Interviewer: We start with a 74-residue minibinder against the outer-membrane lipoprotein LolB from a Pseudomonadales bacterium.

The target sequence: MALLVGGCRTLDPLDAGLDADFRLRGKIGVRGLDDGDGAFSASFDWVQAGDAYRIELWGPFGQGRVRLVGDAWGVTITDARGRSVSEQTPEVLMERELGWSAPVDALRHWVRGSPAPGHAVTGSEREEGGRLARFEQRGWVVEFTRWRDHGVGELPGRIVATQPGRRVTVVSKEWL

The starting binder: SELEKNLEEVREEFELYFGVDIKPSVLEEIREEAREAQKGAPPSEKFSIFMKVFSKHWKEIKANPEEYKADEDQ

In silico complex, binder last:
């Protein structure tokens, strides 16, 4: 398997071909449910290794591209022109720089069909066969559908997370 | 084709916005309208023409979303 290495060592250490917990390509949408709140969507390419991550995002129909590189200590967003801005949390940085955000620290677990660790889980529902279909944690209702075998195990193809006034939808297209 | 790639983006945008699938018949309506509107247009204009068709349909979809969601839960 050929490893795709970014063009520059200063982008992130994950370009060095480190053993990732996962690499996922897909799409994410975030919308407001109450008033005229905006709706945003992006395609993504996401590498996670422990607490470290690299997430490339680009808009629908191929518009725009940014890269998030972060860990437990902070996160940096870099645009196509090489401009970089940093913050402690990805939600703050994304909201400020992109106009939208998603709960990245929880999503790293939800995309794998699991609740985030260290937080109470309620309202669990399972499909016939035992697959988790729904649960609640951290004020979100999280629903999984379109489970399929991705060669690395059975994982959900669609994750819908809803909190008051807001929905986040992730469509998992390819596990690498 | 470019039209099919753009239609797949529409399907995905609907799914990302509403969390459910779009009715296939709605995609067919958009396909046919875009095809007709793009007829005779130079390749450089076809995307902007598609986007006008999509924007019109998207406005209608957001105004009456239940009419466009796939039938599993009508």
């Amino acid at each position: 398997m050929a490893l795709l290495v970014g063009g520059c060592r200063t982008l992130d250490p994950l370009d060095a071909g480190l053993d990732a917990d996962f690499r996922l390509r897909g799409k994410i949408g975030v919308r407001g449910l109450d008033d005229g709140d905006g709706a945003f969507s992006a395609s993504f390419d996401w590498v996670q290794a422990g607490d470290a991550y690299r997430i490339e995002l680009w808009g629908p129909f191929g518009q725009g591209r940014v890269r998030l590189v972060g860990d437990a200590w902070g996160v940096t967003i870099t645009d196509a022109r090489g401009r970089s801005v940093s913050e402690q949390t990805p939600e703050v940085l994304m909201e400020r720089e992109l106009g939208w955000s998603a709960p990245v620290d929880a999503l790293r677990h939800w995309v794998r069909g699991s609740p985030a660790p260290g937080h109470a889980v309620t309202g669990s529902e399972r499909e016939e066969g035992g697959r988790l279909a729904r649960f609640e944690q951290r004020g979100w209702v999280v629903e999984f559908t379109r489970w399929r075998d991705h060669g690395v195990g059975e994982l959900p193809g669609r994750i819908v997370a809803t909190q008051p006034g807001r929905r986040v939808t992730v469509v998992s297209k390819e596990w690498l | 084709s470019e039209l099919e790639k753009n239609l797949e983006e529409v399907r995905e945008e609907f799914e990302l916005y509403f969390g459910v699938d779009i009715k296939p018949s709605v995609l067919e309506e958009i396909r046919e309208e875009a095809r007709e509107a793009q007829k005779g247009a130079p390749p450089s204009e076809k995307f902007s023409i598609f986007m006008k068709v999509f924007s019109k349909h998207w406005k209608e979809i957001k105004a009456n979303p239940e009419e466009y969601k796939a039938d599993e839960d009508q």

How does it sit?

Designer: All structures and binding effects here come from calculation, not experiment. The binder's first helix lies across the target's strands, where its glutamates meet lysines and arginines and its Leu16 and Tyr17 rest on the sheet. Its third helix gathers Phe47, Phe50, Met51 and Phe54 around the target's loop residue Phe61.

Interviewer: The first swap is Glu15Asn. The glutamate forms a salt bridge with target Arg158 and touches Val171. Does the binder become less sticky?

Designer: Yes, far less sticky, by prediction. No reliable pose emerges. Asparagine is shorter and uncharged, so it probably serves this basic patch poorly. The starting design remains the parent, the best so far, on which the next swap is made.

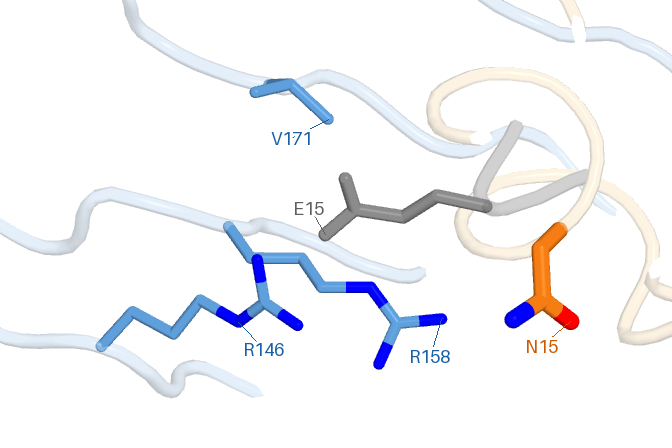
Glu15Asn near target Arg146, Arg158 and Val171, with the old side chain gray, the new one orange and target residues blue. In every panel, a dashed line is a polar contact in that particular model; the text goes by what most predictions agree on, which may be fewer bonds.

Interviewer: Glu9 pairs with target Lys27, lies against Phe61 and hydrogen-bonds to its backbone. Is binding better after Glu9Gly, or not?

Designer: Not better; the prediction is about unchanged. Glycine makes no lasting contact, and binder Phe54 slips off target Phe61. Those losses don't explain the tie, but Glu9 seems dispensable here. The parent stays.

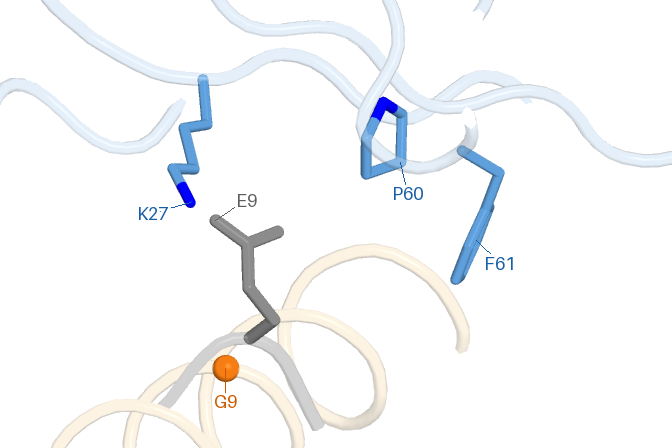
Glu9Gly beside target Lys27, Pro60 and Phe61.

Interviewer: Tyr17 rests on target Arg31 and Ala39, and its backbone bonds to Arg167. Tyr17Leu: keep or toss?

Designer: Keep; predicted binding improves, making this the new parent. Leucine settles against target Gly29 and Ala39, and its backbone bonds to Arg31. Binder Phe18 now reaches Arg31 too, and Glu13 pairs with target Lys27. A smaller hydrophobic group may sit more snugly over those tiny strand residues.

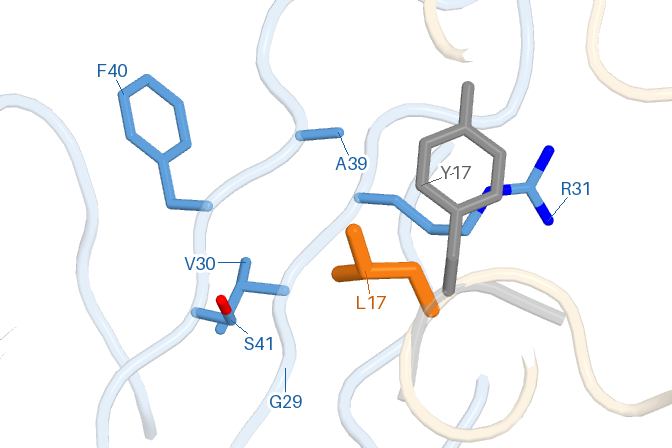
Tyr17Leu among target Gly29, Arg31, Ala39 and Ser41.

Interviewer: Asn6 leans on target Phe61. Does Asn6Ala make the binder less sticky?

Designer: No, it is modelled as about equally sticky. Alanine only grazes the ring, suggesting that asparagine's contact adds little. We keep Asn6.

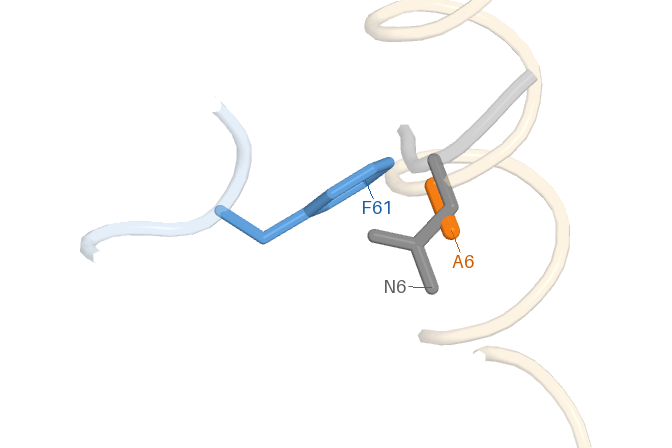
Asn6Ala next to target Phe61.

Interviewer: Phe54 also lies against target Phe61. Is binding better after Phe54Tyr?

Designer: Better, yes, in the prediction, and this becomes the parent. Tyrosine preserves the ring contact, while binder Glu9 gains contact with target Pro60 and Glu12 with Lys27, though Glu13's salt bridge goes. The hydroxyl has no evident target partner, so a subtle reseating may be responsible.

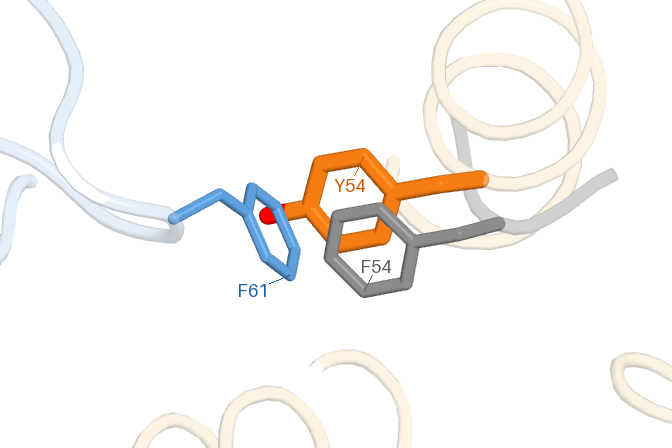
Phe54Tyr next to target Phe61.

Interviewer: Gly19, in the loop after the first helix, just brushes target Arg158. Keep or toss Gly19Trp?

Designer: Toss; computed binding is far worse. Tryptophan reaches target Val160 and Arg167 and hydrogen-bonds to Thr169, while binder Glu12 no longer lies against Lys27. Despite the added contacts, the loop may need glycine's small size or backbone freedom.

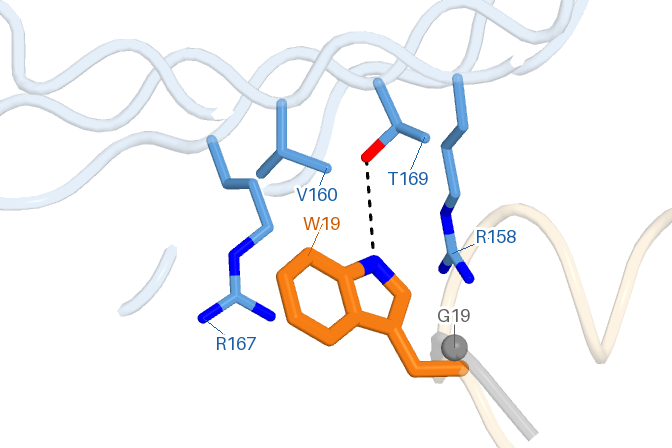
Gly19Trp among target Arg158, Val160, Arg167 and Thr169.

Interviewer: Tyr54 sits against target Phe61. With Tyr54Glu, does the binder become less sticky?

Designer: Yes, it is expected to be much less sticky. The binder docks differently, with the glutamate against target Phe40 and hydrogen-bonded to Ser41. A charge replacing a ring probably disrupts the hydrophobic cradle for Phe61. Tyr54 stays.

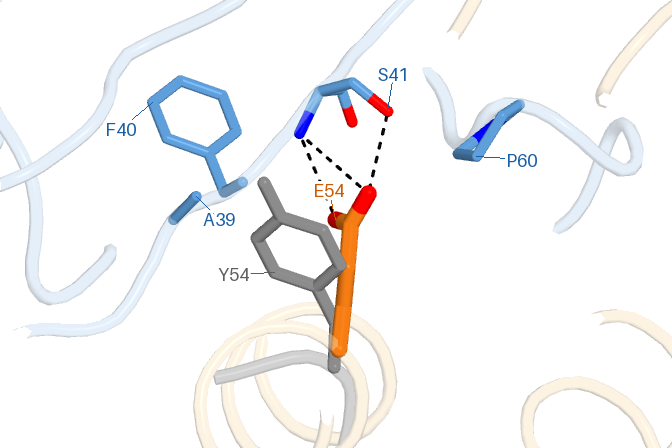
Tyr54Glu near target Ala39, Phe40, Ser41 and Pro60, with the parent overlaid on the variant's pose.

Interviewer: Back to Asn6 and its contact with target Phe61. Is binding better after Asn6Phe, or not?

Designer: Not. It's predicted to be far worse, so the parent stands. The new ring touches Phe61, but binder Val10 loses that contact, and Glu9 loses both target Pro60 and its bond to the Phe61 backbone. The bulk likely displaces its neighbours.

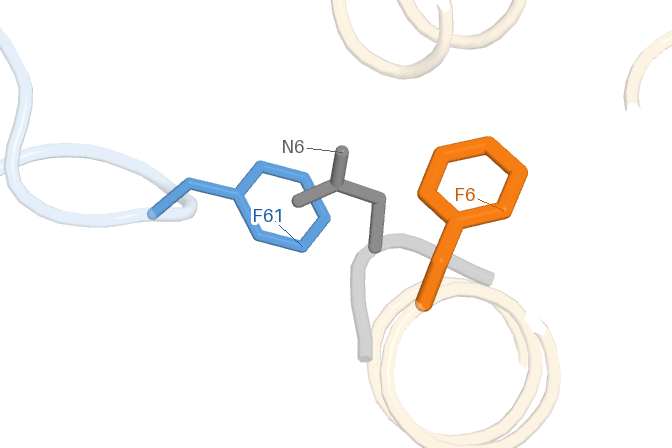
Asn6Phe beside target Phe61.

Interviewer: Phe18 rests on target Arg31. Phe18Tyr: keep or toss?

Designer: Either; modelled binding hardly moves, so Phe18 remains. Tyrosine rests on the same arginine. Both rings can lie along that long side chain, and the hydroxyl apparently adds nothing.

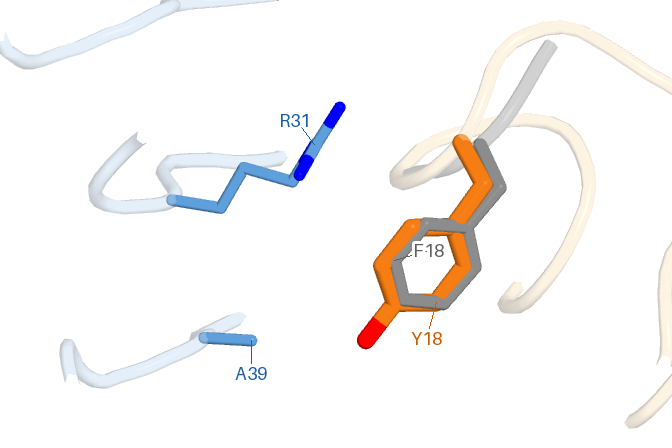
Phe18Tyr near target Arg31 and Ala39.

Interviewer: Glu9 now touches target Pro60 as well as bonding to Lys27 and the Phe61 backbone. Does Glu9Phe make the binder less sticky?

Designer: Yes, less sticky in the model, and we drop it. The ring contacts Pro60 and Phe61 but makes neither polar bond, and binder Val10, Glu12 and Glu13 each lose a packing contact. Since glycine is tolerated in the earlier parent, crowding seems a likelier cause than lost charge alone.

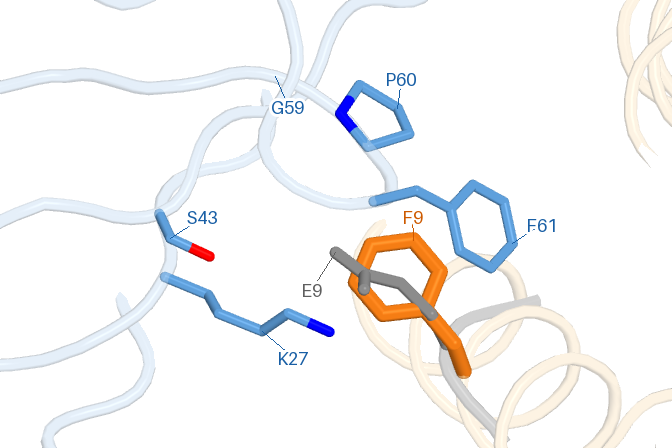
Glu9Phe among target Lys27, Ser43, Pro60 and Phe61.

Interviewer: Take that same glutamate, between target Lys27 and the Phe61 loop. Is binding better after Glu9Tyr?

Designer: No, the prediction is far worse, and Glu9 stays. Tyrosine lies against Lys27 and Phe61 without the salt bridge or hydrogen bond. Again a large ring seems to fit poorly, though the contacts don't show why this one costs more.

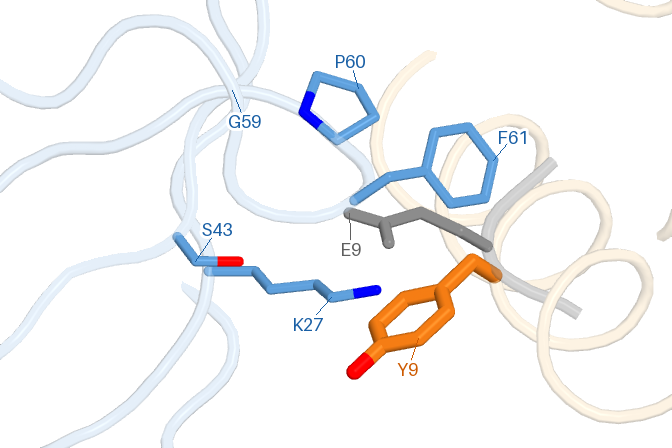
Glu9Tyr among target Lys27, Ser43, Pro60 and Phe61.

Interviewer: Leu16 covers target Lys27, Ile28, Gly29, Thr169 and Val171. Keep or toss Leu16Glu?

Designer: Toss; predicted binding falls sharply. The binder takes another pose, where the glutamate pairs with target Lys173 and touches Val171. Burying a charge in leucine's place is probably too costly, even with basic residues nearby.

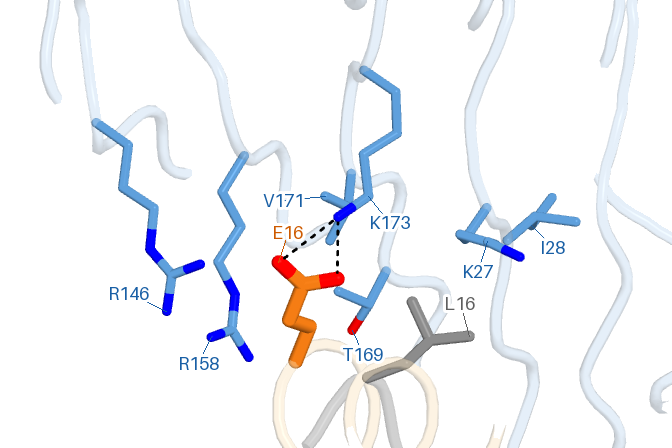
Leu16Glu near target Lys27, Ile28, Thr169, Val171 and Lys173.

Interviewer: Gly19 again, with its faint touch on target Arg158. Does Gly19Ala make the binder less sticky?

Designer: Yes, far less, as computed, so glycine stays. Alanine meets target Val160 and Arg167, while binder Glu9, Val10 and Glu13 lose contacts with the Pro60 and Phe61 loop. If even a methyl group does this, the binder's loop may need a shape that only glycine adopts easily.

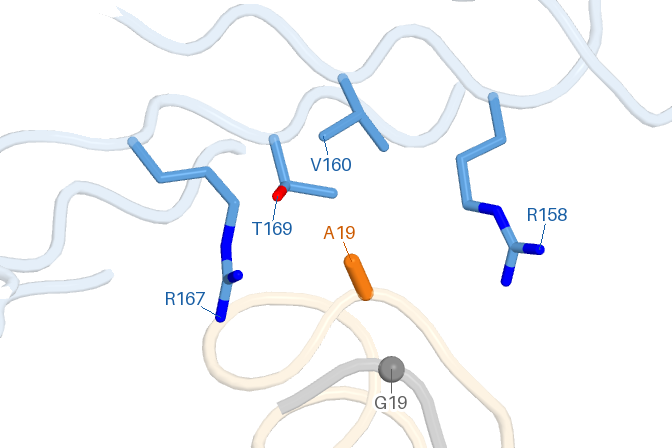
Gly19Ala among target Arg158, Val160, Arg167 and Thr169.

Interviewer: In this parent, Glu15 pairs with target Arg146 and its backbone bonds to Arg158. Is binding better after Glu15Gln?

Designer: It's far worse by prediction, and the parent is unchanged. The pose shifts, and glutamine finds no stable partner. It has glutamate's length without its charge, so this result and the asparagine one point to the negative charge as what matters.

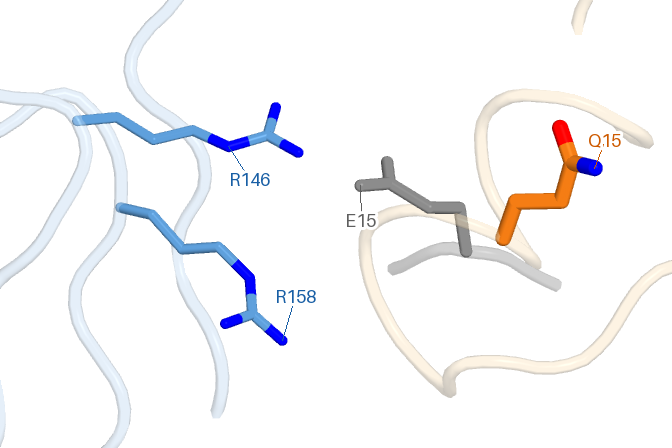
Glu15Gln near target Arg146 and Arg158.

Interviewer: Leu17 sits on target Gly29 and Ala39. Leu17Ile: keep or toss?

Designer: Toss; expected binding is much worse. Isoleucine retains Ala39 but trades Gly29 for Ser41, and its backbone bonds to target Arg167, as tyrosine's does. Branching next to the backbone probably suits both the helix and this surface less well.

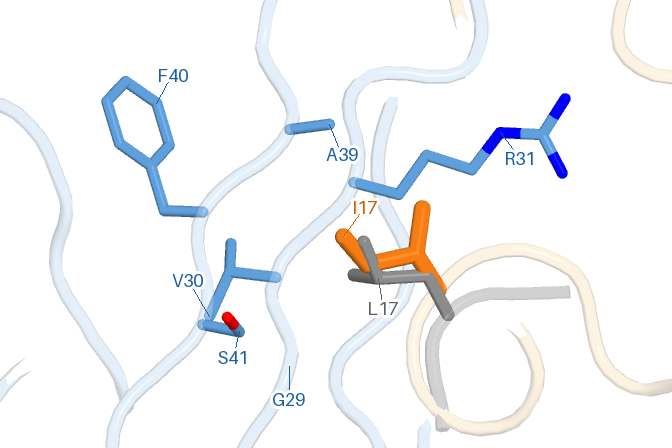
Leu17Ile among target Gly29, Arg31, Ala39 and Ser41.

Interviewer: Asn6 still leans on target Phe61. Does Asn6Gln make the binder less sticky?

Designer: No, about equally sticky in the prediction, so Asn6 stays. Glutamine keeps the contact, and binder Lys62 gains a hydrogen bond to the backbone of target Ala39, with no clear benefit. Small or flexible side chains seem to fit here.

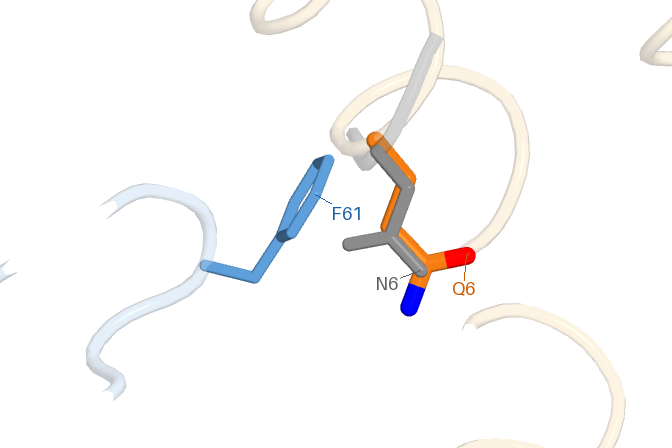
Asn6Gln beside target Phe61.

Interviewer: Which design comes out best overall?

Designer: The one carrying Tyr17Leu and Phe54Tyr. It is predicted to bind far better than the start, with a confidently modelled interface.

Its sequence: SELEKNLEEVREEFELLFGVDIKPSVLEEIREEAREAQKGAPPSEKFSIFMKVYSKHWKEIKANPEEYKADEDQ

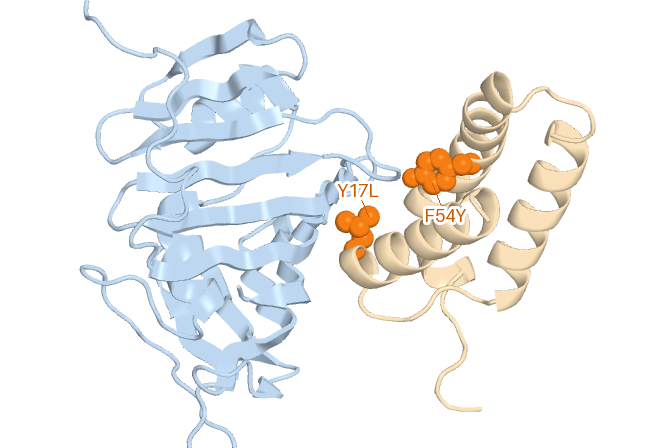
The final complex, with the target pale blue, the binder pale orange and the side chains that differ from the start as orange spheres.

Interviewer: So what does this target want from a binder?

Designer: The predictions favor two hydrophobic patches flanked by acidic residues. On the target's sheet, they favor binder Leu16 and Leu17 over the area around Gly29, with either tested ring at 18 against Arg31. Around target Phe61, the binder supplies Val10, Phe47, Phe50, Met51 and Tyr54, though only 54 is varied here, and tyrosine does best there.

They also favor a negative charge at binder position 15, facing target Arg146 and Arg158, and glycine at 19. Binder Glu12 pairs with target Lys27 and Lys173, and Glu13 bonds to Ser41, but neither is tested by a swap.

The predictions argue against aromatic rings at binder positions 6 and 9, neutral amides at 15, glutamate at 16 or 54, isoleucine at 17, and even a small side chain at 19. A new contact tends to be a poor bargain when it unseats the ones around it.